# A nanobody against a ToxN/AbiQ family toxin

The surface this nanobody covers has two characters. One part is a largely helical patch rich in aromatic side chains, and beside it lie loops lined with lysine and arginine. The target is a Bacillota toxin of the ToxN/AbiQ family, from a type III toxin-antitoxin system. Nothing here has been tested at the bench: both the structures and the effects on binding are computed.

Target sequence: MKIHLKDNKIALYDIESDYRQYLFQYDFRVNLKLGRRFVGIIVGIEDYTYFIPLTSKPLRKNGKRRNPRTTVEIYNESHEIIAALLINNMIPVPQGVYKRIDINNDKYKDYLNNEYIYLKKQSTREEIERKINNVVNAVFVKKDEFLTSFCCDYLKLQALCDQ

Starting nanobody: QVQLQESGGGLVQAGGSLRLSCAASGSSITSYFMGWYRQAPGKQRELVAHSGLLGVTDYADSVKGRFTISRDNAKNTVYLQMNSLKPEDTAVYYCNAVLVDDDGEWTRYWGQGTQVTVSS

Co-folded model of the target and the binder:
Amino acid sequence: MKIHLKDNKIALYDIESDYRQYLFQYDFRVNLKLGRRFVGIIVGIEDYTYFIPLTSKPLRKNGKRRNPRTTVEIYNESHEIIAALLINNMIPVPQGVYKRIDINNDKYKDYLNNEYIYLKKQSTREEIERKINNVVNAVFVKKDEFLTSFCCDYLKLQALCDQ
Amino acid sequence: QVQLQESGGGLVQAGGSLRLSCAASGSSITSYFMGWYRQAPGKQRELVAHSGLLGVTDYADSVKGRFTISRDNAKNTVYLQMNSLKPEDTAVYYCNAVLVDDDGEWTRYWGQGTQVTVSS
């Protein structure tokens, strides 16, 4: 099973809260935070485009590091961690419920630019793709008990996305 | 933190019915994603039914049409009505509550479990 990023350009997106609330009714791992930004990806599982949530809180509330198998850390120019991509919470999204963010006209322009600069790096794109491939293999092929319970239920969400 | 106490398990003949209760204390269940899981000897714990924050329910295929999850917010209690019981429904049944925060982190809470035994 192969996963690759669709489109050579990384972009930030908003996903409609009603759609996220719909998925959440069936999977509590779906992120509901207002204003949550997502990175668009192509999943090698046919016909689905997955989006990965981006959090401005790179550490968990208990102060511990997020799981490195499912997390891509985002750094600013001063090598300070400013955000994280949470691959474990990626969701399939149909056409019509997401919009690309125009960073230059966003009220959080400076913060979003810092994230975007890091996300544009080729090494970041390779890390994202590698970790998604590892997660998808662990959940779908190896049926890893921890990752299957920690990640969203991707097959269930695909079925909900088709509706 | 929520504390969960299951009750209503027992021995029942195949085709019979049982109603499990999960009494919650310490927090209102209205803030939690609630569910029932079961574990038979030698098997992994499996989801039986869940009820989301807005009352949307979902069921494992093996129990659809026979089991019903419900909430009583006034009694702070979740129920599992089990009809047309089969010997393969024999398991320890666990109540589960999940609290999800704004950042997508969650905490699971479990009860101690109640035994259901279905004789043929």

Residues are numbered sequentially along each chain, not by an antibody scheme. In the starting model, CDR1, CDR2 and the hydrophobic residues of CDR3 lie against the target's F24, Q25, Y26 and F28, while acidic residues of CDR3 reach its K33, K57, K61 and R66. All mutations are in the nanobody, and each mutant is compared with the parent, the best design up to that point.

## 1. S31D and F33H

Both positions are in CDR1. S31 has no steady contact with the target, while F33 rests on the target's Q25, Y26 and F28. Predicted binding is far weaker, and the mutant cannot be docked with confidence. Histidine is smaller and more polar than phenylalanine and may suit this aromatic patch poorly, but the pair does not separate that from the new charge at 31.

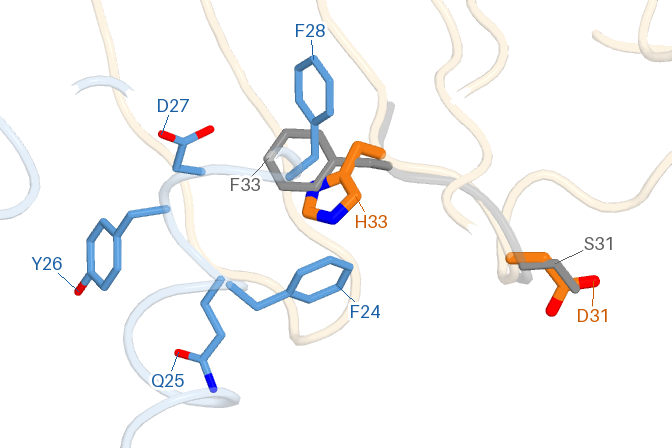
F33H and S31D near target residues F24 to F28, with old side chains in gray, new ones in orange and the target's residues in blue. In every panel, a dashed line is a polar contact in that particular model; the text counts only contacts that most of the models share.

## 2. F33W

The phenylalanine on the target's Q25, Y26 and F28 now becomes tryptophan. Predicted affinity is about the same, so the parent stays. The indole keeps those contacts and extends to the target's F24 and D27. There is evidently room for a larger ring, though covering more surface brings no clear gain here.

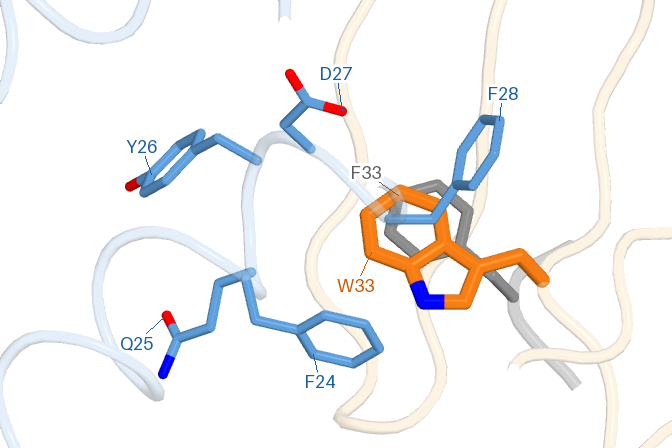
F33W beside the target's F24, Q25, Y26, D27 and F28.

## 3. F33M

Methionine takes the same place over the target's Q25, Y26 and F28. The modelled interface deteriorates sharply, leaving no reliable pose. Since methionine is also hydrophobic, the likely requirement is a broad, rigid aromatic face, which a flexible chain cannot offer.

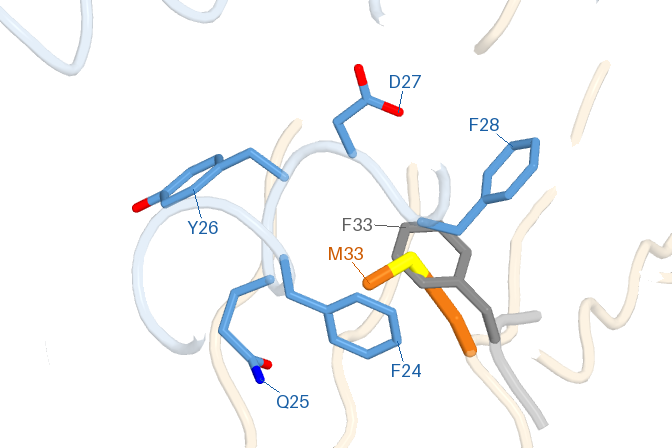
F33M against the target's F24 to F28 segment.

## 4. D102K and G104N

In CDR3, D102 only grazes the target's K33 and R36, and G104 just reaches its N31. The mutant comes out level with the parent in the prediction, and neither mutation is kept. K102 finds no lasting partner, while N104 lies against the target's N31 and hydrogen bonds to the backbone of its L32. Either both changes matter little or their effects cancel.

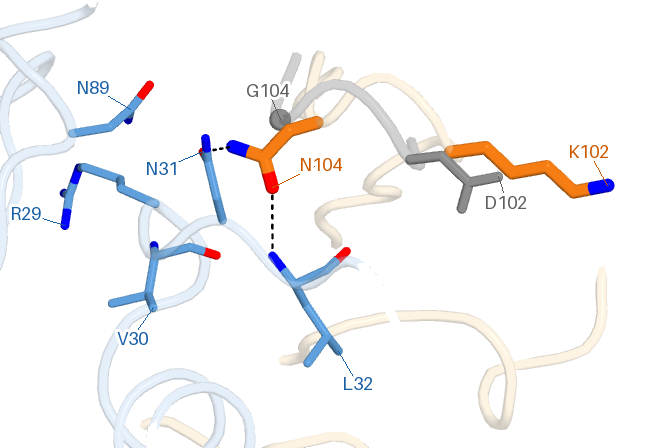
G104N and D102K, shown with the target's R29, V30, N31, L32 and N89.

## 5. H50L and G52L

Two CDR2 residues become leucine: H50, which sits on the target's Y26, and G52, which brushes its Q25. The modelled interaction gets much weaker, with no trustworthy placement of the nanobody. A leucine may not fit where glycine lay so near the target, and losing the ring at 50 could also contribute.

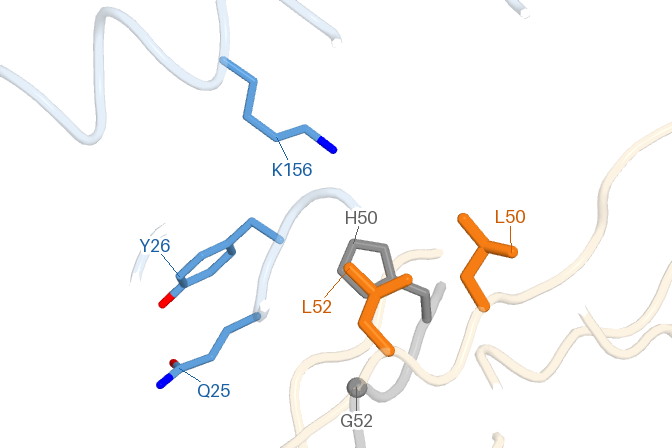
G52L and H50L near the target's Q25, Y26 and K156.

## 6. G52L and D58A

G52, at the edge of the target's Q25, again becomes leucine. Its companion this time is D58 in CDR2, which touches the target's Y26 and forms a salt bridge with its K156. This mutant falls far behind in the prediction and has no convincing pose. The shared G52L makes crowding at 52 the simplest reading, although alanine also cannot make the salt bridge.

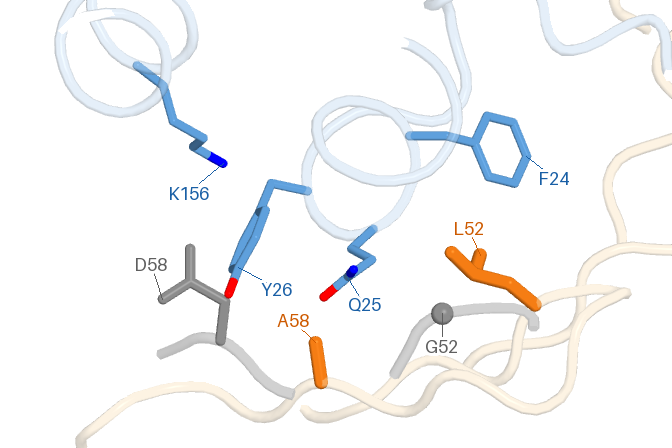
G52L and D58A with the target's F24, Q25, Y26 and K156.

## 7. R108E

R108, late in CDR3, leans on the target's F28 and brings its positive charge close to the target's R29. With glutamate there, predicted affinity is higher, and this mutant becomes the parent. E108 makes no steady contact, so the gain probably comes from removing an awkward pairing of two arginines. That need not mean the position demands an acid.

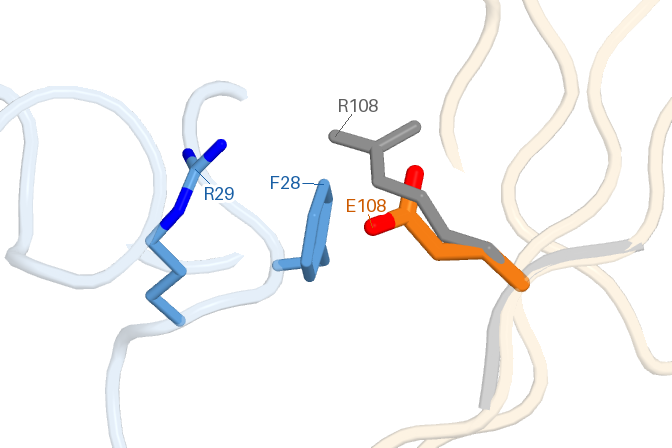
R108E next to the target's F28 and R29.

## 8. H50Y

In the new parent, H50 of CDR2 only skims the target's Y26 and K156. Tyrosine leaves predicted binding essentially unchanged and is not retained. Y50 packs against the target's Y26 and hydrogen bonds to the backbone of its Q25, but the neighbours shift. The nanobody's F33 trades the target's Q25 for F24, and its L53 and D58 lose their packing on F24 and Y26, while its D103 picks up the target's K61. Gains and losses seem to balance.

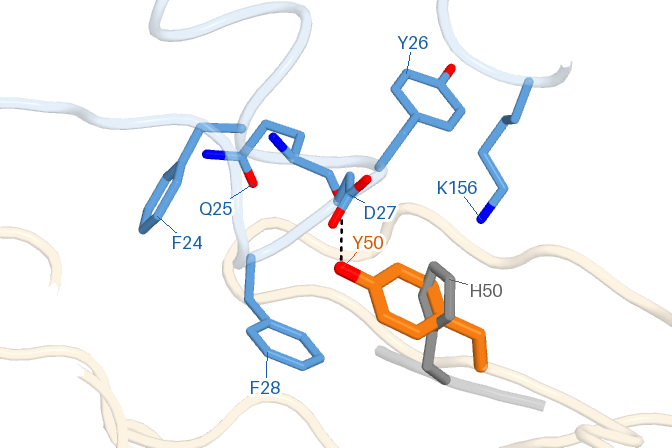
H50Y with the target's F24 to F28 segment and K156.

## 9. F33W and G52A

F33 in CDR1 currently covers the target's Q25 through F28, and G52 in CDR2 has only a glancing contact with Q25. The modelled interface improves, and both mutations pass into the parent.

W33 settles on the target's F24 and F28, and the methyl of A52 meets its Q25. The nanobody's H50 now packs against Y26 and hydrogen bonds to the Q25 backbone. Its D103 gains a salt bridge to the target's R36, while its D58 loses the one to K156. F33W alone was neutral in an earlier parent, which points toward alanine filling a small gap, but the two may work together.

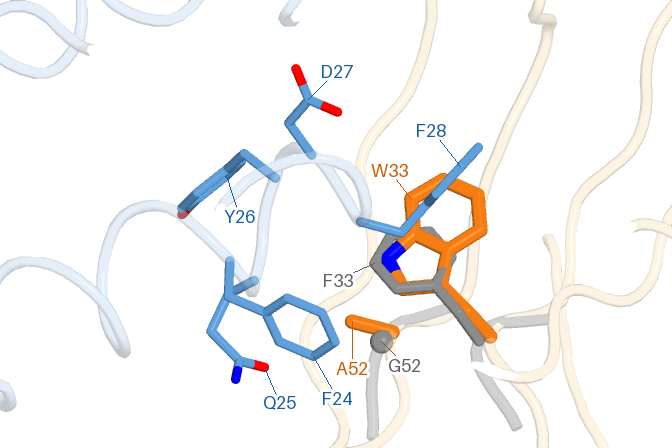
F33W and G52A along the target's F24 to F28 segment.

## 10. W106L

W106 in CDR3 spans the target's F28, R29 and F150. With leucine, predicted binding is much weaker, so the tryptophan stays. L106 still touches F28 and R29 but no longer reaches F150, and the return of the salt bridge from the nanobody's D58 to the target's K156 does not compensate. The large indole probably matters because it links two target phenylalanines that are far apart in sequence.

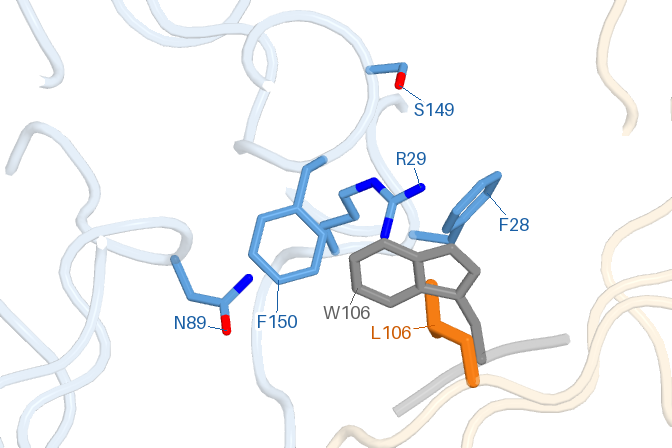
W106L among the target's F28, R29, N89, S149 and F150.

## 11. D102G and E108K

Both CDR3 residues are peripheral, D102 lightly touching the target's N31 and K33, and E108 its F28. The modelled interaction is about as strong as before, and the parent is unchanged. G102 has no stable contact, K108 lies on F28, and the nanobody's D103 stops packing against the target's K57. A positive charge returns to 108 with no net cost in this pair, so charge alone may not explain the earlier gain from R108E. The trouble could be specific to arginine.

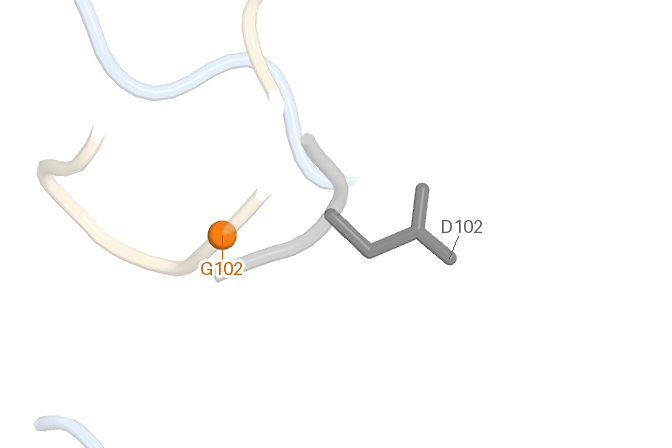
D102G, with the old binder laid onto the new pose and no target residue close enough to be drawn.

## 12. S31D and D102R

S31 in CDR1 still has no steady partner, and D102 in CDR3 sits at the fringe of the target's N31 and K33. Predicted affinity hardly moves, and neither mutation is adopted. D31 stays free, R102 just grazes the target's K33, and the nanobody's E105 slips off the target's R60. Both positions look permissive, which makes F33H the likelier cause of the loss in the first mutant.

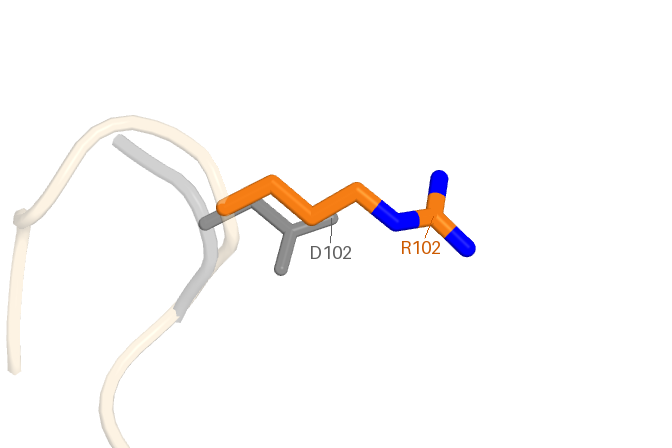
D102R, with no target residue near enough to be shown.

## 13. A52F and V56I

In CDR2, A52 abuts the target's Q25, and V56 lies across its Q25 and Y26. The modelled interface deteriorates badly, and no dependable pose emerges. Every mutant with a bulky residue at 52 has behaved this way, suggesting space for a methyl and little more. Each carried a second mutation, however, so V56I may share the responsibility.

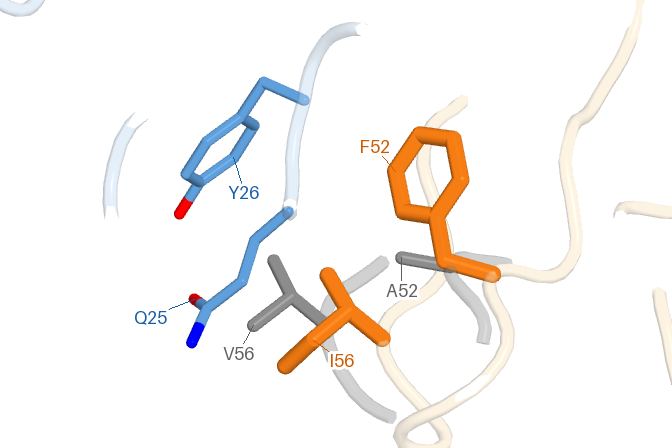
V56I and A52F facing the target's Q25 and Y26.

## 14. E105D and W106F

In CDR3, E105 runs along the target's R60 and K61 and hydrogen bonds to the K61 backbone, while W106 covers its F28, R29 and F150. The mutant comes out behind in the prediction and is dropped. D105 gives up those contacts for a salt bridge with the target's R66, and the nanobody's D103 loses its bridge to K33. F106, like leucine before it, holds F28 and R29 but misses F150. Shorter reach at either position could account for the loss.

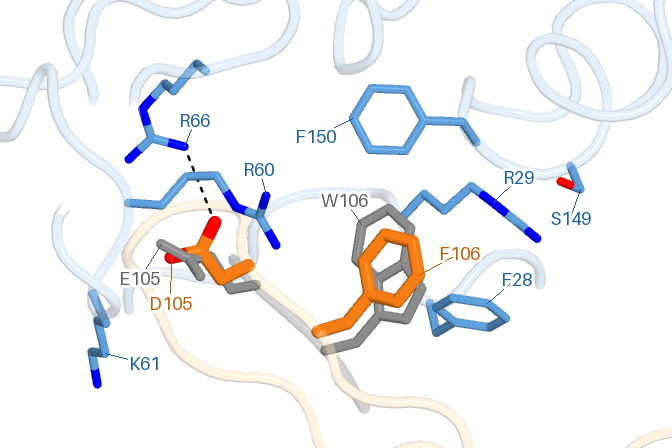
W106F and E105D with the target's F28, R29, R60, K61, R66, S149 and F150.

## 15. L53F and G104Y

L53 in CDR2 makes only slight contact with the target's F24, as does G104 in CDR3 with its N31. Predicted binding is stronger, and both mutations are kept.

F53 packs against the target's F24. Y104 lies among the target's N31, F38, P53, L86 and N89, and its backbone hydrogen bonds to N31. The nanobody's D101 also gains a backbone hydrogen bond to N31, and its D102 a salt bridge to the target's R36. Tyrosine plausibly fills a partly hydrophobic hollow that asparagine did not exploit, though its share cannot be separated from that of F53.

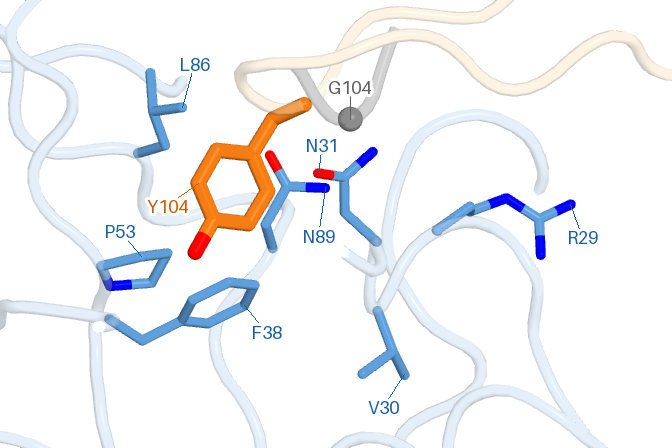
G104Y with the target's R29, V30, N31, F38, P53, L86 and N89.

## What the target wants from a binder

The best design carries F33W, G52A, L53F, G104Y and R108E. Its predicted binding is far stronger than that of the starting nanobody, and its interface is modelled with confidence.

Final nanobody: QVQLQESGGGLVQAGGSLRLSCAASGSSITSYWMGWYRQAPGKQRELVAHSAFLGVTDYADSVKGRFTISRDNAKNTVYLQMNSLKPEDTAVYYCNAVLVDDDYEWTEYWGQGTQVTVSS

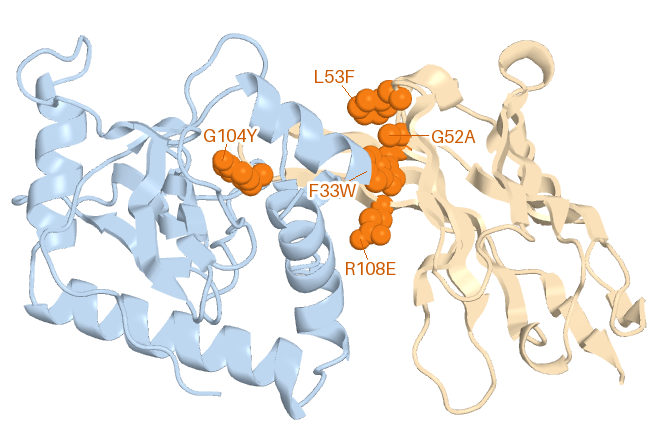
The whole final complex, with the target in pale blue, the nanobody in pale orange and the side chains that differ from the start as orange spheres.

The predictions favor large aromatics over the target's F24 to F28 patch: phenylalanine or tryptophan at nanobody position 33, and tryptophan at 106 to reach the target's F150. They also favor, as a pair, phenylalanine at 53 on the target's F24 and tyrosine at 104 near its F38, P53 and L86. Position 52, against the target's Q25, appears to need a small residue such as alanine, while 50 accepts histidine or tyrosine.

The nanobody's acidic D101, D103 and E105 complement the target's basic loops in the model, although none was varied alone. Positions 31 and 102 seem tolerant. The predictions argue against methionine and probably histidine at 33, bulk at 52, smaller side chains at 106, and an arginine at 108 beside the target's R29.